# Minibinder design against an Acidobacteriota class IV adenylate cyclase

The target was a class IV adenylate cyclase from Acidobacteriota.

Target sequence: MEKRIHMEVEVKVPISDPEEIKKRILKEGGTLKREKHFESNFLYDFSDRSFSAQGCLLRVRELPEGALLTFKGKVLQHEKFKTRPEAETLCQDKQGIKNILHSIGLKVYFRYEKYREEYTLCNALVCIDELPFGFFMEIEGNEDDIEKVTDILALDRNSFSKKSYAAIYAEICRQAGKPFTDILFDPEK

Starting binder: SEEEEIAFARLLERFEELLERRRERRRRRRRRRRRGGGGSSFFAALDDDDDDEELDEMLIVLLHEAKTNPTEFDVQEKLLDKLQQ

Computed backbone of the complex, before any changes:
Amino acid sequence: MEKRIHMEVEVKVPISDPEEIKKRILKEGGTLKREKHFESNFLYDFSDRSFSAQGCLLRVRELPEGALLTFKGKVLQHEKFKTRPEAETLCQDKQGIKNILHSIGLKVYFRYEKYREEYTLCNALVCIDELPFGFFMEIEGNEDDIEKVTDILALDRNSFSKKSYAAIYAEICRQAGKPFTDILFDPEK
Amino acid sequence: SEEEEIAFARLLERFEELLERRRERRRRRRRRRRRGGGGSSFFAALDDDDDDEELDEMLIVLLHEAKTNPTEFDVQEKLLDKLQQ
């Protein structure tokens, strides 16, 4: 199981025109890293929520190429940094892995979906994300590289946030007077 | 059910522990910033505690469990208020 040291920064900014921002990314020398794809995420736990209670997470992420199974263990605090045991593998049989997890007593307790398109710009990972509640740009890298992306794309620094999409969505739901629930696109039609 | 209530109470206790650890980190960071002075980049000034994976993951599970409660808005709102404190 791999320990991960969190040394990179991740920020999010809401965007109103994803096609315009993609053009700017390309114009400024960004390169497409991964085409727009759908991600469907399933969080699993036992009925007694023992994984969550221990600070663990188990996720199946459905991708075009298969189902990415991810386990994250309890966060380990050190004086200057955090580490977290992580294991991840791609399973070709999406239904098979879900059947296995169900057979051993695991159940889905939360779902979230998004579309993601990935670019590299200024050595940072720049993602254009489409969520059921809006479009966002996610920038991940060291602080200097993120500052370069911000300047080159003329982003509004006041709109930046380190909050997760779940936290953002929960506040949107509260403001609208609606309960927080799964983050899913309308299946309509 | 009684099992769901016991699980919720246990998760809520863990959530409170994570919040207390975040409050302690924030107090230590404020003390260091007052001594060190300014001059950092904008991104270094953003609250790193918003990027707390443990809190995010616990929040999701608690918000989900709260929706099975007849007063789900009240419980979810209280959880979000605690997170913002």

Every structure and effect described here came from computational prediction, and none was measured.

## Helix 1 and the body of the interface

The first step combined A7R, D48N and E77N in the binder and ranked better than the start. In helix 1, the small A7 had only grazed target D48 and R49, whereas arginine lay against both, plausibly suiting the acidic aspartate. In helix 4, N77 made a backbone hydrogen bond with target R174, which the glutamate had hardly reached. The loop swap D48N gave up a salt bridge to target K162. No swap could be credited alone, and all three entered the template, the design on which later steps were built.

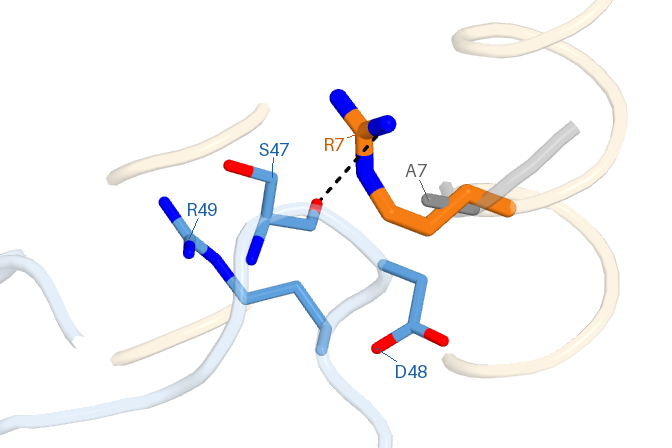
A7R beside target S47, D48 and R49, with the old side chain gray, the new one orange and target residues blue. Here and below, any dashes link polar atoms that lie close in one sampled model; a bond that most other predictions lack is treated as absent in the text.

Step 2, with L46F, D56T and F73Q, ranked far worse. No reliable binding pose was predicted, leaving only the old contacts to interpret. Binder L46 in helix 2 had rested on target K162, D56 in helix 3 had hydrogen-bonded to target S164, and F73 in helix 4 had covered target G177, K178 and P179. Polar glutamine may have been a poor cover for that loop.

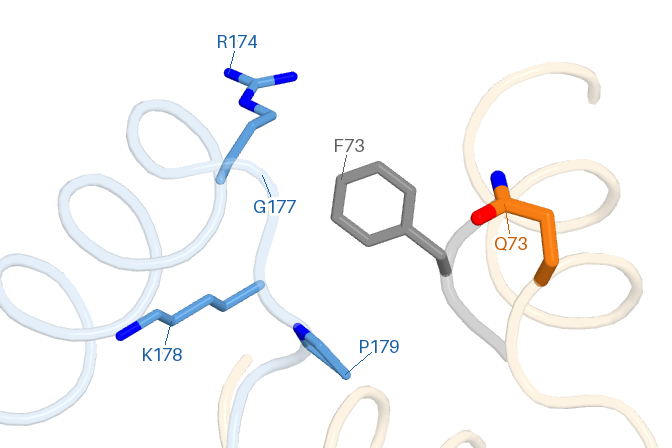
F73Q overlaid on the earlier design's pose, near target R174, G177, K178 and P179.

For L11F, D56R and E65N in step 3, the predicted effect was strongly negative. The binder could not be placed with confidence. Its L11 had fitted against target R49, S52 and A53, while E65 in helix 3 had formed a salt bridge with that same arginine, which neutral asparagine cannot do. D56R also put a positive charge near target K162 and K163, a possible source of repulsion.

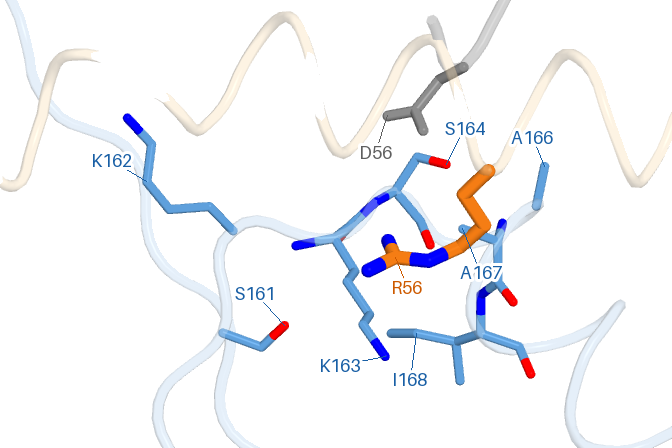
D56R superimposed on the earlier pose, beside target S161 to S164 and A166 to I168.

Step 4 brought R14E, L46V and H64Y, and underperformed in silico. Binder residue 14 lost its contact with target A53, and the shorter V46 only brushed target V9 and K162. In helix 3, Y64 still leaned on target R49 and Y109 but lacked histidine's hydrogen bonds to R49 and the Y109 backbone. These losses probably outweighed a new bond from binder D56 to the backbone of target S164, and the template stayed unchanged.

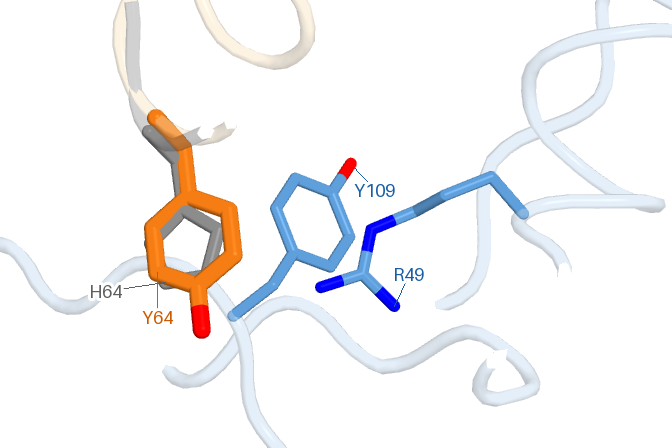
H64Y with target R49 and Y109.

## The loop before helix 3 and its surroundings

R7E, D47Y and L63K, in step 5, ranked far worse. The complex had no dependable predicted arrangement. R7E placed an acid where arginine had met target D48, and L63K put a charge where helix 3 had lain against the ring of target F180. Either could have been costly, whereas binder D47 had had only a glancing contact with target K162 to lose.

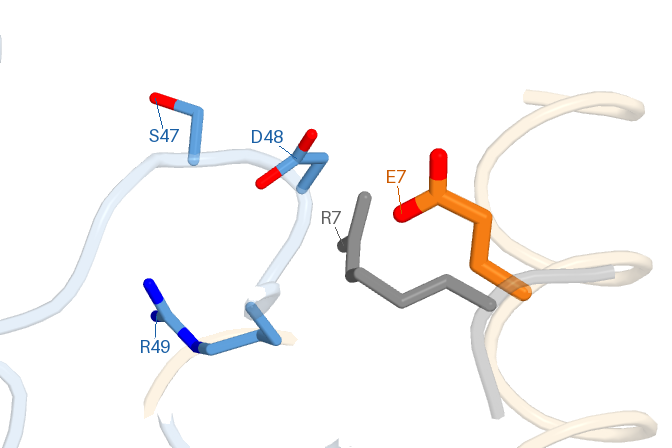
R7E laid onto the earlier pose, next to target S47, D48 and R49.

Step 6 introduced D47R, D50P and E57D, and the predicted effect was strongly positive. Reversing the charge at loop position 47 produced salt bridges with target E8 and E143, a likely contributor, though it was not tested alone. At the start of helix 3, where proline is usually well tolerated, P50 added target V75 to the existing contact with target K82. The shorter D57 kept both the salt bridge to target R84 and the packing against target L57. This variant became the template.

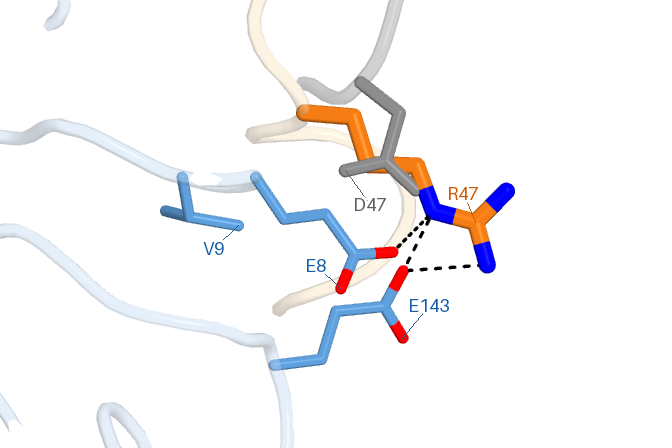
D47R among target E8, V9 and E143.

With L46F, E53N and E72R in step 7, the ranking was essentially unchanged. Binder F46 retained contact with target V11, F160 and K162, added S161, and formed a backbone hydrogen bond with target E10. In helix 3, N53 traded salt bridges with target K72 and R84 for a hydrogen bond to R84, while also removing a charge close to target E86. Binder residue 72, already peripheral, lost touch with the target. Gains and losses may have cancelled, and the swaps were not kept.

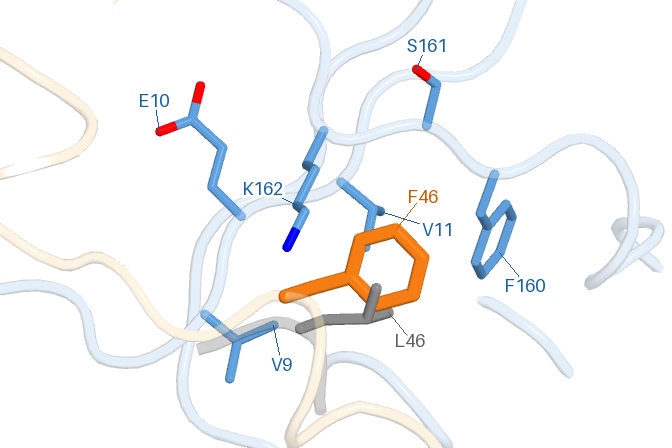
L46F beside target V9 to V11 and F160 to K162.

The R47T, D56Q and D81N variant of step 8 underperformed badly in silico. Its position on the target was uncertain. Each swap removed a charge: binder R47 had paired with target E8 and E143, D81 in helix 4 had paired with target R174, and D56 had sat against target S164. The missing salt bridges offered a plausible explanation.

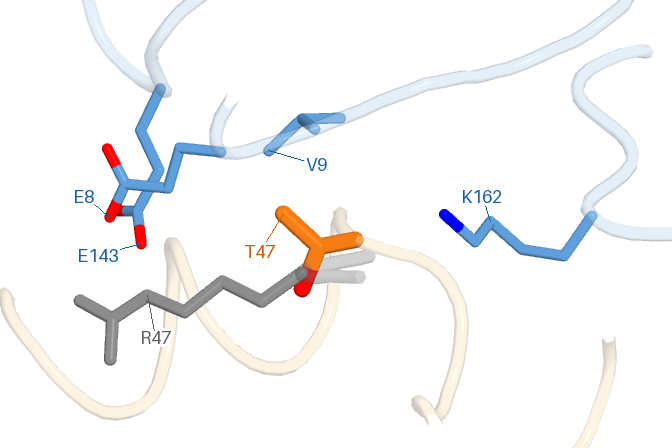
R47T overlaid on the earlier pose, with target E8, V9, E143 and K162.

## Packing along helices 2 and 3

Step 9 tried R10F, F43I and L63I, which together ranked far worse. In helix 2, the F43 ring had spanned target E143, I146, E147, T150 and R157, but isoleucine reached only E143. The neighbouring binder residues L46 and N48 also lost backbone hydrogen bonds. Since F10 gained contact with target A53 and I63 stayed against target F180, the lost ring was the likeliest cause.

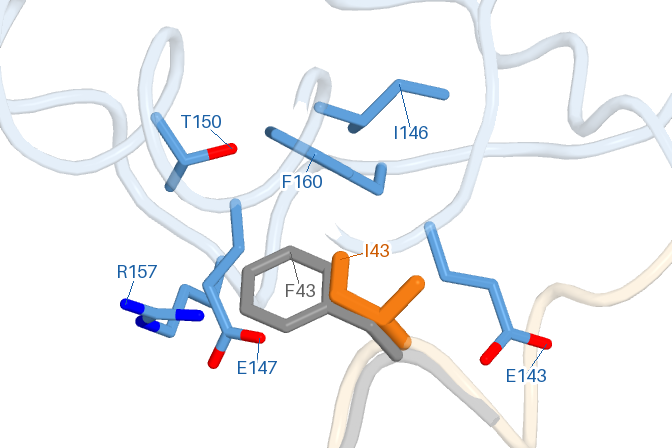
F43I facing target E143, I146, E147, T150, R157 and F160.

A large negative effect was predicted for step 10, which placed E54T, L59V and K67F in helix 3. No trustworthy pose emerged. Binder E54 had lain against target G55, V75 and R84 and hydrogen-bonded to the V75 backbone. L59 had met target A167, and K67 had skimmed target F180 to D182. Threonine and valine are shorter than the residues they replaced and less favorable in helices, so both reach and helix stability may have suffered.

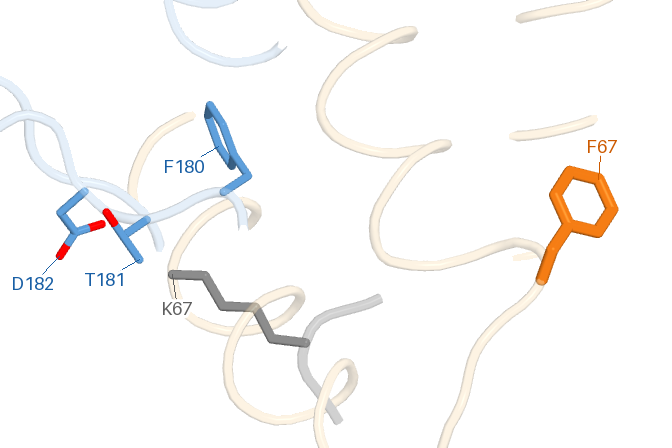
K67F superimposed on the earlier pose, near target F180, T181 and D182.

Step 11 changed the same helix with D56H, I60V and V61M, and ranked far below the template. The prediction did not settle on a credible complex. Binder I60 had nestled among target L43, F110 and A166, and V61 against target R49, S52 and Y109. Shrinking one while lengthening the other may have spoiled a close fit, though the swap beside target S164 could also have been responsible.

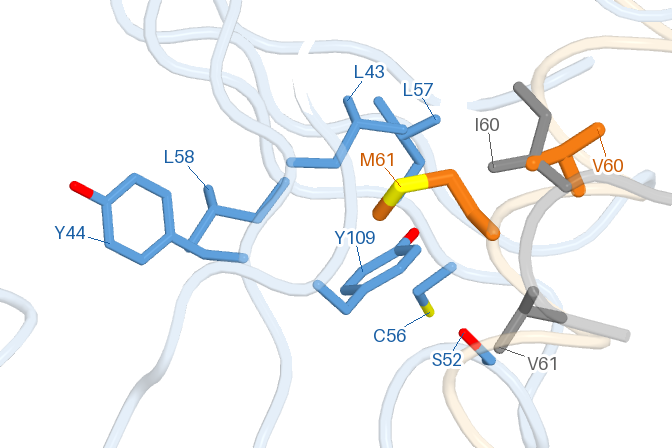
I60V and V61M laid onto the earlier pose, with target L43, Y44, S52, C56, L57, L58 and Y109.

In step 12, L46E, D57A and M58F underperformed by a wide margin in silico. Binder E46 held on to target K162 but left the hydrophobic V11 and F160. A57 lost the salt bridge to target R84 and most of its contact with target L57. In helix 3, F58 gained packing against target S52, A53 and G55, apparently too little to compensate.

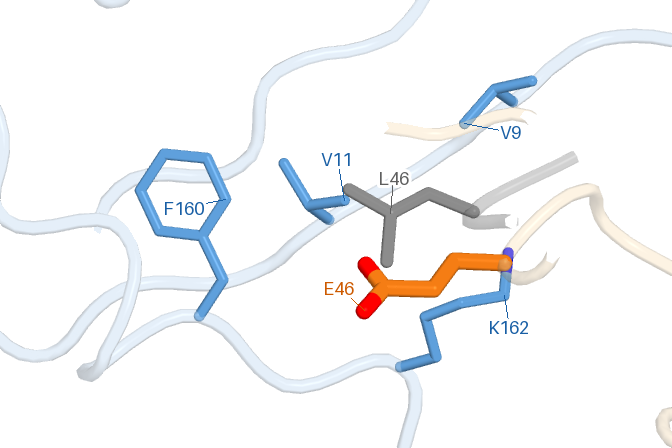
L46E near target V9, V11, F160 and K162.

## The target's C-terminal region and the flanks of helix 3

Step 13, made up of H64Q, F73L and Q84L, outperformed the template in silico. Binder Q64 lost histidine's hydrogen bond to target R49 but, unlike the earlier tyrosine, kept the one to the target Y109 backbone, and it also lay against target F110. L73 contacted target K178 and P179 in place of G177 and K178, while binder K67 gained a hydrogen bond to the target F180 backbone. In helix 4, L84 gave up a hydrogen bond to target E171. The contacts did not single out a cause, and all three swaps joined the template.

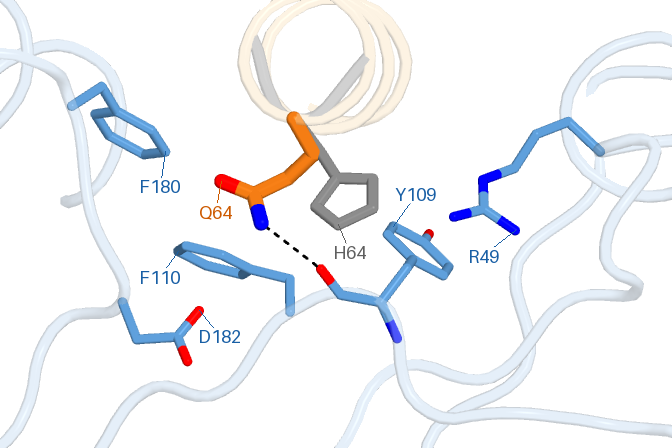
H64Q with target R49, Y109, F110, F180 and D182.

E54Y, D56E and L80V had a strongly negative predicted effect in step 14. Binder Y54 found hydrogen bonds to the backbone of target A53 and G55 but lost target V75 and R84. E56 added hydrogen bonds to target S164, and V80 in helix 4 still met target A170 and R174. Losing the glutamate beside target R84 may have mattered more than the new bonds.

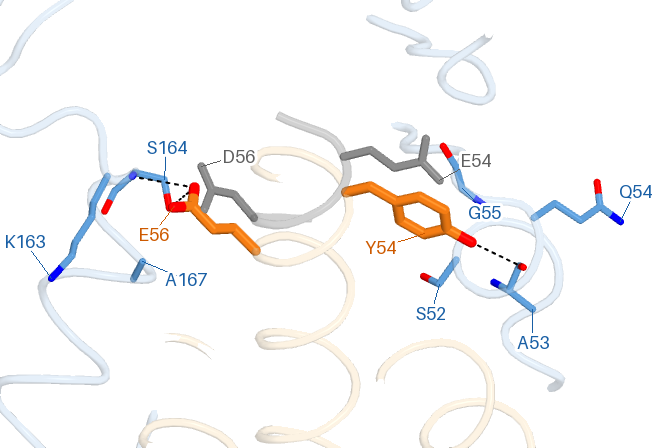
E54Y and D56E near target S52 to G55, K163, S164 and A167.

Step 15 combined E13A, L46Y and D56E, and ranked worse. Binder residue 13 had no lasting target contact in either form. Y46 hydrogen-bonded to the backbone of target E10 and F160, and E56 to target S164, but binder N48 lost its contacts with target V9 and E10. The bulkier tyrosine may have displaced the loop, although D56E could not be excluded.

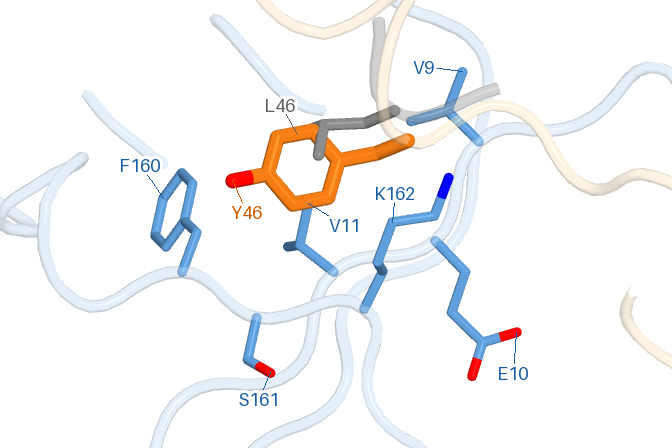
L46Y beside target V9 to V11 and F160 to K162.

## What the target wants from a binder

The best design came from step 13 and ranked far better than the start, with a confidently predicted interface. It carried A7R, D47R, D48N, D50P, E57D, H64Q, F73L, E77N and Q84L.

Final binder: SEEEEIRFARLLERFEELLERRRERRRRRRRRRRRGGGGSSFFAALRNDPDDEELDDMLIVLLQEAKTNPTELDVQNKLLDKLLQ

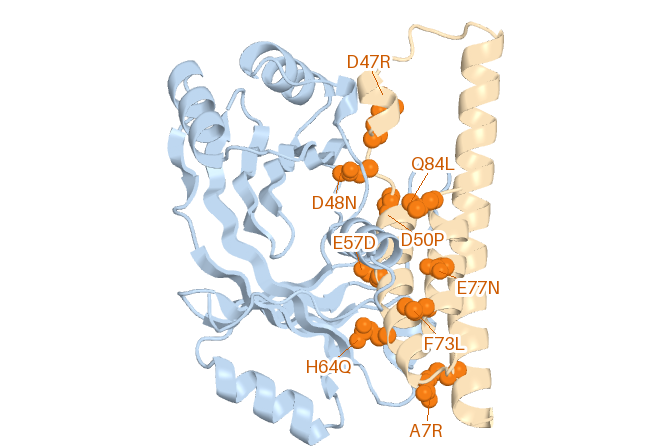
The whole final complex, with the target pale blue, the binder pale orange and side chains that differ from the start as orange spheres.

Because swaps always came in groups, preferences at single positions remained inferences. For packing, the predictions favored an aromatic ring at binder position 43 against target I146 and its neighbours, and a hydrophobic residue at 46 against target V11, with leucine retained and phenylalanine tolerated in one combination. They also favored keeping binder I60 against target L43 and F110, V61 against target Y109, and an aliphatic residue at 63 against target F180.

Around this core, the predictions favored complementary charges: binder R47 facing target E143, R7 near target D48, acids at binder 54 and 57 beside target R84, and binder E65 and D81 opposite target R49 and R174, respectively. The best design also used binder N48 to hydrogen-bond with the target backbone around E8, and Q64 to do so at target Y109.

The combinations that fared poorly suggested avoiding smaller side chains at binder 43 and 60, charges at 46 and 63, and the loss of salt bridges at 47, 57, 65 and 81. Every variant that replaced binder D56 ranked lower, even those that added hydrogen bonds, so the predictions favored leaving that aspartate beside target S164.